# Shaping a minibinder against CheW

The surface we are looking at belongs to CheW, a chemotaxis protein from Pseudomonadota. It consists mostly of strands, with a short helical stretch and loops alongside, and mixes isoleucines, leucines and valines with charged side chains, especially glutamates. Our 72-residue minibinder covers it with its first and third helices.

Here is the target: MTDLIATQRSAASVSPTVAEPAQYLTFMLGGEAFAIGILSIKEIIEYQGLTTVPMMPECVRGVINLRGAVVPVIDLQARLGRRSSEVTKRTCIVIVEVQGEDERQVVGVVVDVVNEVLEIAPADIEPAPTFGARIRTDFIAGMGKVRGKFVILLDVDTVLAIADELIGRAGAAHEPAVALT

And here is the starting binder: DDDEDFRFRIMERLAKKLLERLMRRRARRGSEDTEEEIESLLERFEEIVERRSYDELVEMWDEVKELMADDD

Folding the sequences together gives this model.
């Protein structure tokens, strides 16, 4: 009896009595729709204020100062093995929190445009397809079917698993000049 | 302008969706104190939206996420 009422109110007011749909933020990368779960999101900011950091992987655009913290910013399209995103007026940085090895990490990801927040029922999520080398399968949490089209659901913990190394390097970039040659 | 309004709308939608989910979970456990806490959160949310304060909205988003984690 107790499991019916709470589920229905939160699942979009008229939802079924089954498991709650997960909630996602959808966005575009290179004309293709992607999504991440909303609980990973801390905020969405303009693409500006980046400081370039030497000796970083090509997918790293730089670092920003976010409320006093140094946050590395990753070109998500490049991280997925595609061409780097072009910066436009619609370009955003989505600030996400992911689980690192020992602690949670805050990382910014560049997206071409943010679309909307929506719900996807588990029944509308299919397993990652077996593809060629375009996007690593371990980066894909699933394929969400939304209004007759598929949206690639990213596993942000896996996609951003290199965050531990990036955060260490980003911190060094903001400290006073260190020994140089 | 457009980018600030859009970012605010997305964050507003995030917070609203999670608040609705929190309300549903707390109603199952409900007491009068729980209902009053939810109403206070909703009033604060509406005030933040009316002031269009992005920083306060981000802070509230973080707070609601923490409250959701406590319910697990």
């Amino acid at each position: 009896m107790t499991d019916l009422i709470a589920t229905q109110r939160s699942a979009a007011s008229v939802s079924p009595t089954v498991a709650e749909p997960a909630q996602y933020l959808t966005f575009m990368l290179g004309g293709e729709a992607f999504a991440i779960g909303i609980l990973s999101i801390k905020e969405i900011i303009e693409y500006q204020g980046l400081t370039t950091v030497p000796m970083m992987p090509e997918c790293v655009r730089g670092v920003i100062n976010l409320r006093g913290a140094v946050v590395p910013v990753i070109d998500l399209q490049a991280r997925l093995g595609r061409r780097s995103s072009e910066v436009t007026k619609r370009t955003c940085i989505v600030i996400v929190e992911v689980q690192g090895e020992d602690e949670r990490q805050v990382v910014g990801v560049v997206v071409d445009v943010v679309n909307e927040v929506l719900e996807i029922a588990p029944a509308d999520i299919e397993p990652a397809p077996t593809f060629g080398a375009r996007i690593r399968t371990d980066f894909i949490a699933g394929m969400g079917k939304v209004r007759g089209k598929f949206v690639i659901l990213l596993d942000v913990d896996t996609v951003l698993a290199i965050a531990d190394e990036l955060i260490g390097r980003a911190g060094a970039a903001h400290e006073p000049a260190v020994a140089l040659t | 302008d457009d980018d600030e309004d859009f970012r605010f709308r997305i964050m507003e939608r995030l917070a609203k969706k999670l608040l609705e989910r929190l309300m549903r979970r707390r109603a199952r456990r409900g007491s009068e104190d729980t209902e009053e806490e939810i109403e206070s959160l909703l009033e604060r949310f509406e005030e933040i939206v009316e002031r269009r304060s992005y920083d306060e909205l981000v802070e509230m988003w973080d707070e609601v996420k923490e409250l959701m984690a406590d319910d697990d």

Every structure and every change in binding here is computed, and none is measured. Each mutant makes one or more swaps in the parent, our best binder so far, and its swaps carry forward only if it outranks that parent.

## 1. Asp3→Arg + Arg28→Phe + Asp62→Trp

On this prediction, Asp3→Arg + Arg28→Phe + Asp62→Trp would make binding weaker. In the parent's first helix, Asp3 sits near the target's like-charged Glu46 and Arg28 has no steady partner; in the third, Asp62 forms a salt bridge with target Lys42. The mutant cannot be placed reliably, and we cannot single out a swap.

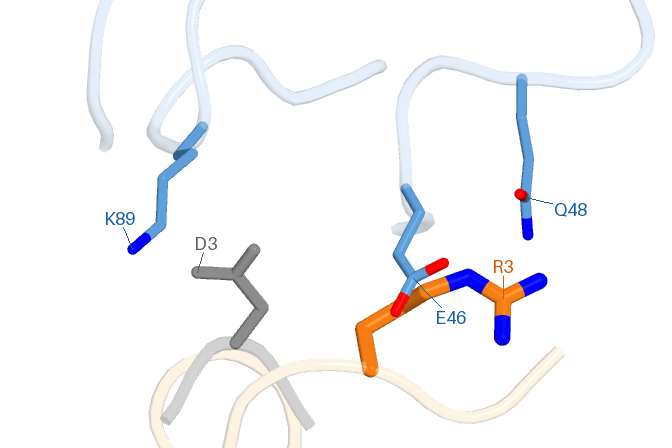
Asp3→Arg is overlaid on the parent's pose, with the old side chain gray, the new one orange, and target Glu46, Gln48 and Lys89 blue. Each close-up shows one of several predicted models, with close polar atoms joined by dashes; the discussion ignores those that don't recur across predictions.

## 2. Ala69→Arg

With Ala69→Arg, the binder is expected to bind more tightly. The alanine, in the third helix, makes no lasting contact. Arginine reaches the target, hydrogen-bonding to the Leu39 backbone and pairing with Glu97, which apparently outweighs the nearby positive charge of target Arg104. This becomes the parent.

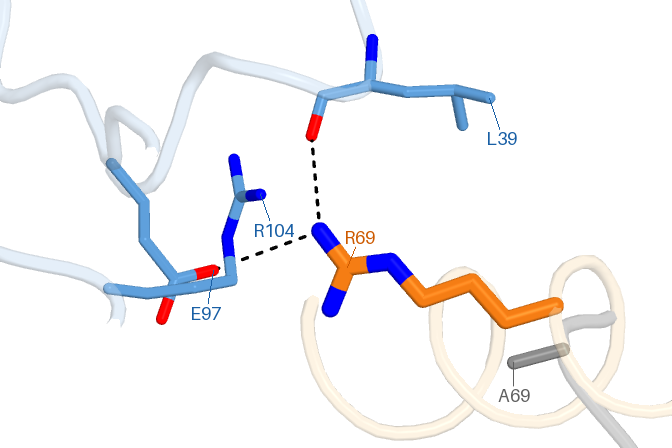
Ala69→Arg appears with target Leu39, Glu97 and Arg104.

## 3. Arg13→Lys

With Arg13→Lys, the binder likely ranks alongside the parent. Either side chain rests against target Val117 from the first helix. Lysine loses the hydrogen bond to that residue's backbone, suggesting the bond adds little. We keep arginine.

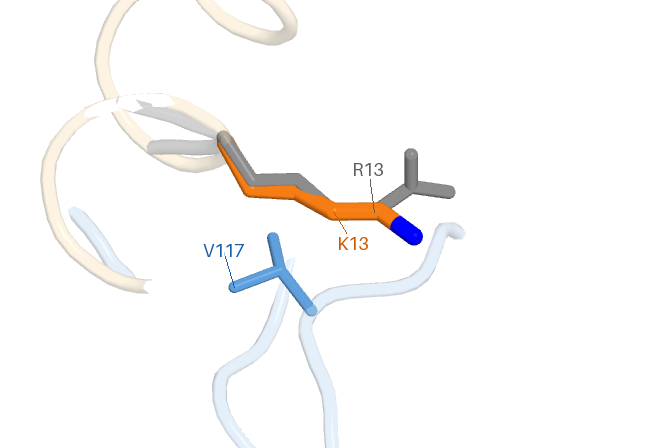
Arg13→Lys is shown by target Val117, with the parent overlaid on the new pose.

## 4. Leu14→Ile + Arg24→Ile + Asp55→Phe

The Leu14→Ile + Arg24→Ile + Asp55→Phe mutant is predicted to bind less tightly than the parent. In the first helix, position 14 keeps target Ile38 and Val117 but loses Ile41, while the previously unengaged position 24 grazes target Glu20. In the third, position 55 trades its salt bridge with target Arg67 for packing. Losing that charge pair may be the cost, but the swaps are not tested separately.

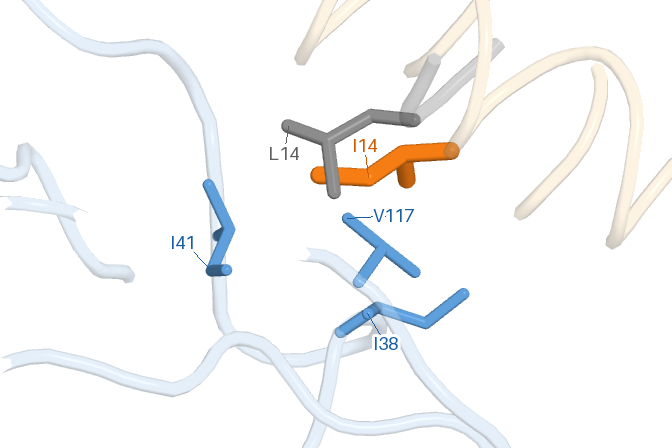
Leu14→Ile appears with target Ile38, Ile41 and Val117.

## 5. Phe6→Glu + Asp62→Gln + Lys65→Phe

On this prediction, Phe6→Glu + Asp62→Gln + Lys65→Phe would make binding far weaker. No dependable arrangement emerges, so we reason from the parent. A charge replaces the ring against target Val114, the salt bridge to target Lys42 goes, and so does the lysine that hydrogen-bonds to the target's Ile41 backbone. Any of these could matter.

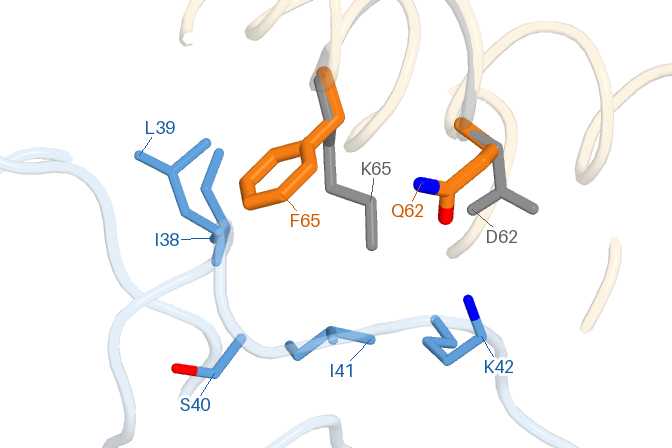
Lys65→Phe and Asp62→Gln are overlaid on the parent's pose beside target Ile38 through Lys42.

## 6. Lys65→Trp

With Lys65→Trp alone, the binder is expected to bind far less tightly. This third-helix lysine lies along target Leu39 and offers its amino group to the target's Ile41 backbone. A bulky, rigid ring probably cannot do both jobs, though the mutant's placement is too uncertain to show this.

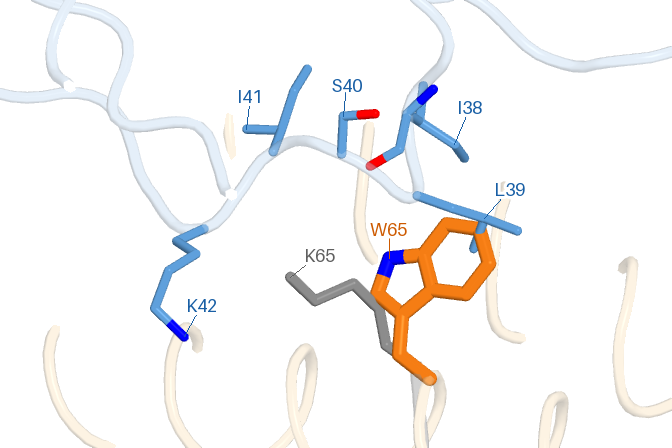
Lys65→Trp is overlaid on the parent's pose beside target Ile38 through Lys42.

## 7. Met11→His

With Met11→His, the binder likely ranks far below the parent. Methionine, in the first helix, lies against target Glu43. Even glutamate has a hydrocarbon stem, which flexible methionine may fit better than a polar ring does. That remains an inference, since the mutant has no trustworthy docking.

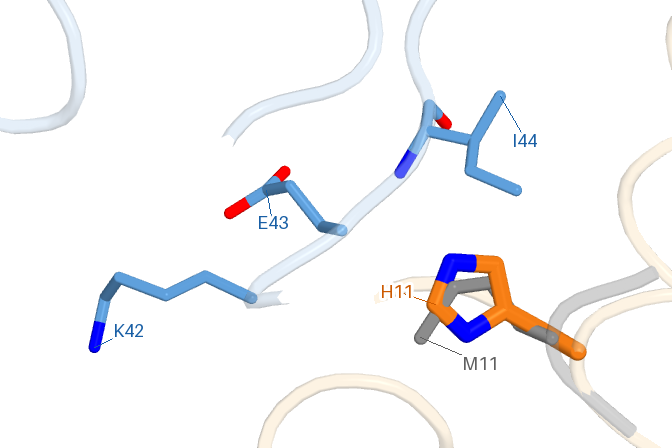
Met11→His appears with target Lys42, Glu43 and Ile44.

## 8. Asp3→Gln + Ile10→His + Asp62→Val

The Asp3→Gln + Ile10→His + Asp62→Val mutant is predicted to bind about as tightly as the parent. Gln3 gains contact with target Glu46, His10 keeps isoleucine's contacts with target Ile44 and Val114, and Val62 gives up the bridge to target Lys42. The binder shifts, gaining packing on target Ile45 and losing some on Val117. Gains and losses may cancel, and the Asp62 bridge looks dispensable here.

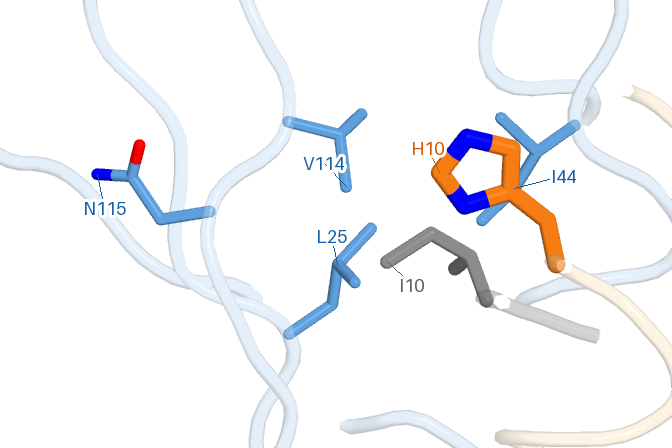
Ile10→His appears with target Leu25, Ile44, Val114 and Asn115.

## 9. Asp3→Met

On this prediction, Asp3→Met would make binding stronger. Aspartate has no steady partner in this parent, whereas methionine settles against target Glu46, Arg90 and Cys92. A longer, neutral side chain plausibly suits a patch bearing both charges. We carry it forward.

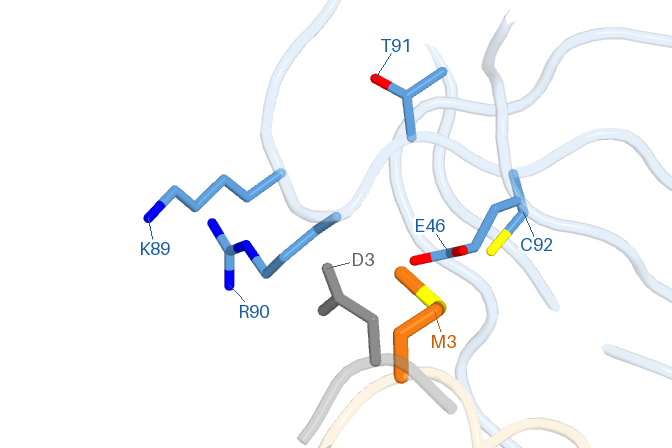
Asp3→Met appears with target Glu46 and Lys89 through Cys92.

## 10. Arg7→Ile + Trp61→Leu

With Arg7→Ile + Trp61→Leu, the binder is expected to bind more tightly. In the first helix, Ile7 loses arginine's hydrogen bond to the target's Ile44 backbone but packs along Ile44, Ile45 and now Glu46. In the third, Leu61 loses tryptophan's packing and its bond to the target's Ile41 backbone, only brushing the surface. Elsewhere, binder Met11 gains target Ile44, and binder Lys17 pairs with target Glu119. A better fit along the strands may outweigh the losses, though neither swap can claim the credit alone. Both stay.

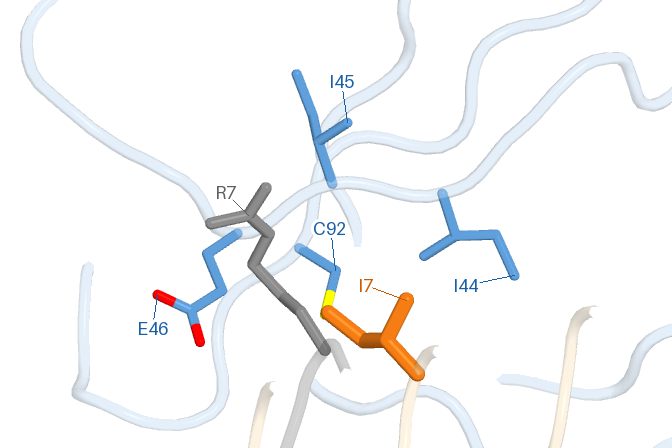
Arg7→Ile appears with target Ile44, Ile45, Glu46 and Cys92.

## 11. Asp1→Gln + Arg21→Gly + Arg28→Phe

With Asp1→Gln + Arg21→Gly + Arg28→Phe, the binder likely ranks level with the parent. Gln1, at the chain's tip, removes a like charge near target Glu46. Gly21 gives up a hydrogen bond to target Gln23 and packing on Leu39, and position 28 loses a glancing touch on target Pro16. These changes may be minor or may offset each other.

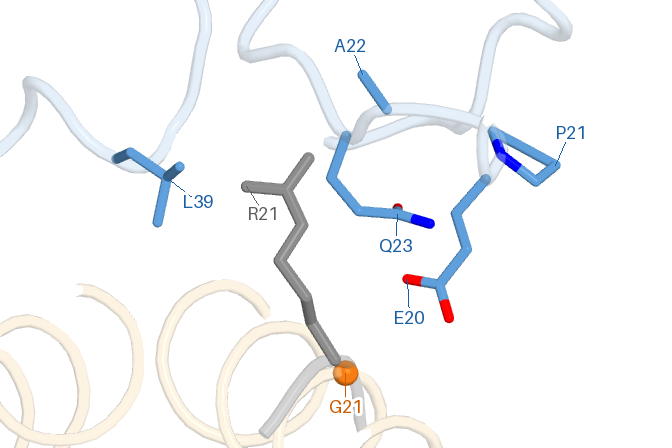
Arg21→Gly appears with target Glu20 through Gln23 and Leu39.

## 12. Leu61→Phe

The Leu61→Phe mutant is predicted to hold the target about as tightly as the parent does. The ring sits more fully against target Ile41, but binder Met11 loses target Ile44, and binder Tyr54 loses its hydrogen bond to target Glu43. It looks like an even trade.

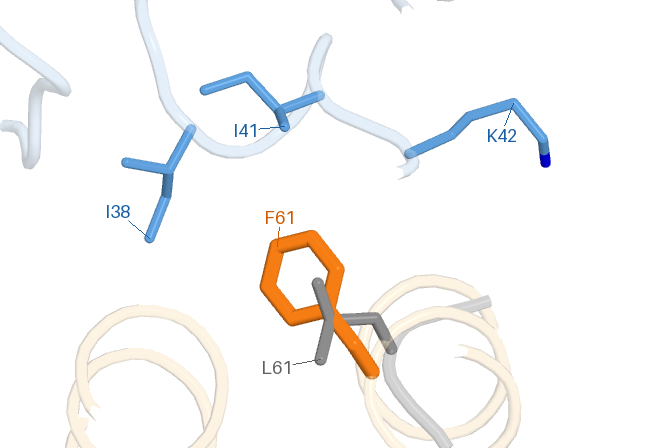
Leu61→Phe appears with target Ile38, Ile41 and Lys42.

## 13. Val58→Ile

On this prediction, Val58→Ile would leave binding about the same. Both side chains meet target Glu43 from the third helix. The extra carbon finds no new partner, and some first-helix contacts slip without evident cost.

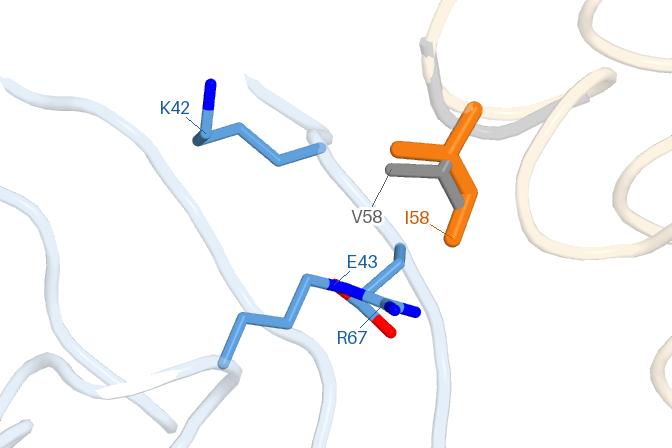
Val58→Ile appears with target Lys42, Glu43 and Arg67.

## 14. Glu47→Ser

With Glu47→Ser, the binder is expected to bind about as tightly as before. This position lies in the second helix, where neither side chain engages the target, which probably explains the indifference.

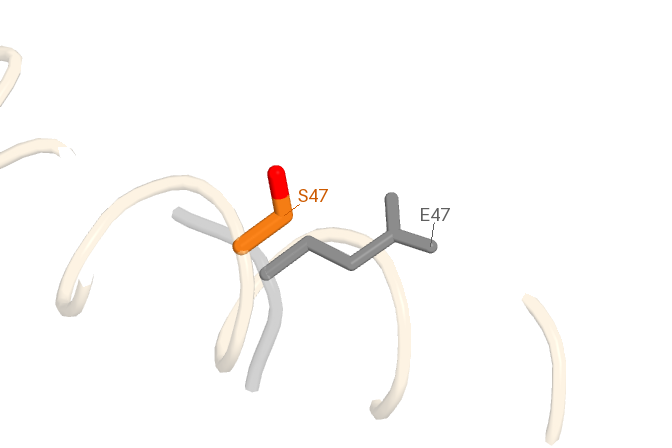
Glu47→Ser is shown with no target residue near enough to draw.

## 15. Leu18→Trp + Val58→Tyr

With Leu18→Trp + Val58→Tyr, the binder likely ranks far below the parent. Position 18, in the first helix, moves from target Ile38 to Leu39, and Tyr58 reaches target Arg67 as well as Glu43. Meanwhile, binder Met11 loses target Ile44, and binder Lys65 loses target Leu39. One or both large rings may be pushing their neighbors out of place.

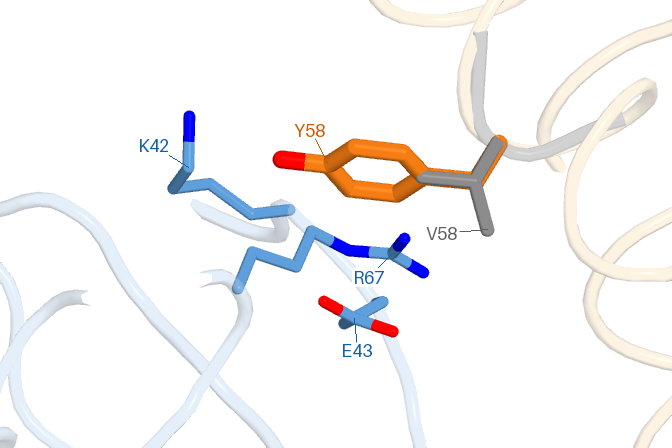
Val58→Tyr is shown by target Lys42, Glu43 and Arg67, with the parent overlaid on the new pose.

## 16. Leu14→Ala + Lys17→Leu + Leu61→Phe

The Leu14→Ala + Lys17→Leu + Leu61→Phe mutant is predicted to bind more tightly than the parent. Ala14 loses target Ile41 but keeps Ile38 and Val117. A turn along the helix, Leu17 gives up the salt bridge to target Glu119, still packs against Glu119 and Gln23, and adds Val117. Phe61 now meets target Ile38. Since Leu61→Phe alone makes little difference, the gain seems to need one or both first-helix swaps, perhaps through a snugger nonpolar fit. All three carry forward.

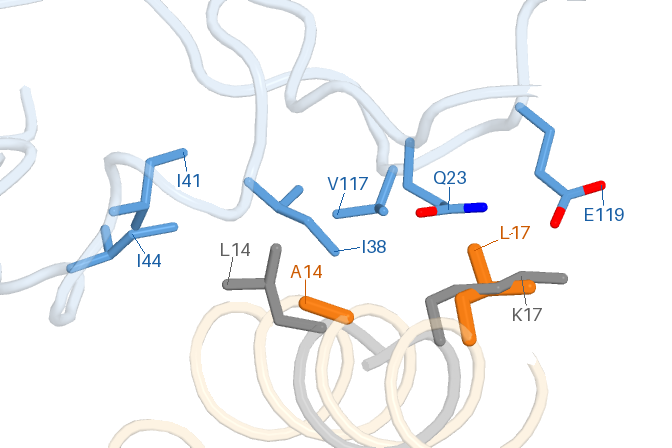
Lys17→Leu and Leu14→Ala appear with target Gln23, Ile38, Ile41, Ile44, Val117 and Glu119.

## 17. Phe6→Tyr

On this prediction, Phe6→Tyr would make little difference to binding. The first-helix ring stays on target Val114 and adds hydrogen bonds to the backbone of Val114 and Asn115. Those bonds may only repay the cost of taking a hydroxyl out of water. Phenylalanine stays.

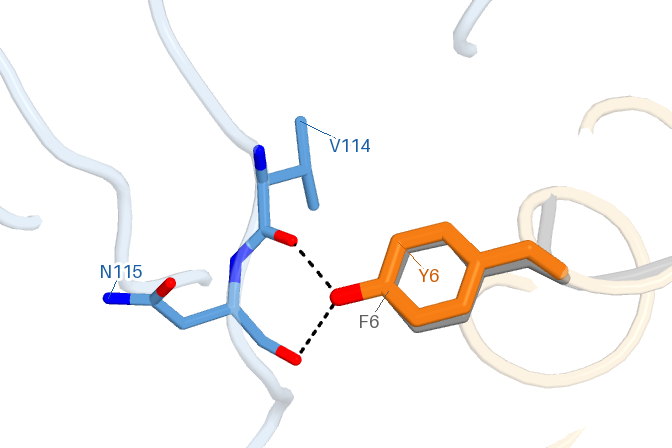
Phe6→Tyr appears with target Val114 and Asn115.

## What CheW asks of a binder

The best design overall is mutant 16, predicted to bind far better than the start. It carries Asp3→Met + Arg7→Ile + Leu14→Ala + Lys17→Leu + Trp61→Phe + Ala69→Arg.

Here is its sequence: DDMEDFIFRIMERAAKLLLERLMRRRARRGSEDTEEEIESLLERFEEIVERRSYDELVEMFDEVKELMRDDD

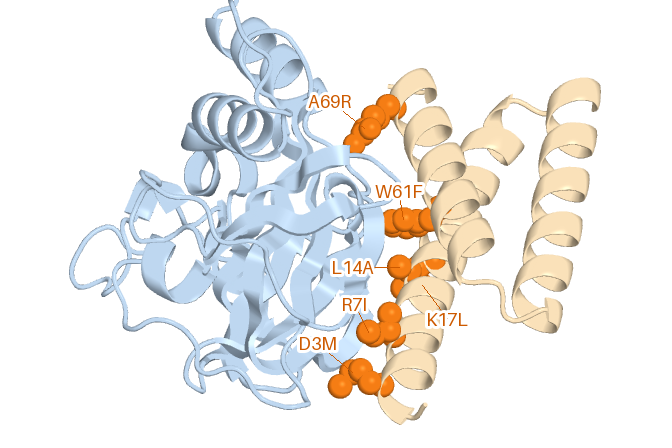
The final complex shows the target in pale blue and the binder in pale orange, with side chains that differ from the start as orange spheres.

So what do the predictions favor? First, a largely nonpolar face on the binder's first helix. Met3, Ile7 and Met11 follow the target strand from Glu43 to Glu46, Phe6 and Ile10 cover target Val114, and Ala14 and Leu17 meet target Val117. The two methionines have the clearest support, from single swaps; Ile7, Ala14 and Leu17 are tested only in combination.

Second, they favor long, positive side chains on the third helix: Lys65 at the target's Ile41 backbone, and Arg69 at its Leu39 backbone and Glu97. Binder Asp55 may be worth keeping opposite target Arg67, while position 58 accepts valine or isoleucine, and position 61 leucine or phenylalanine.

Finally, the predictions argue against histidine at binder position 11, an aromatic ring at 65, and large rings at 18 and 58 together. They also caution against chasing hydrogen bonds for their own sake: on this surface, a design can add some and gain nothing, or give some up and rank higher.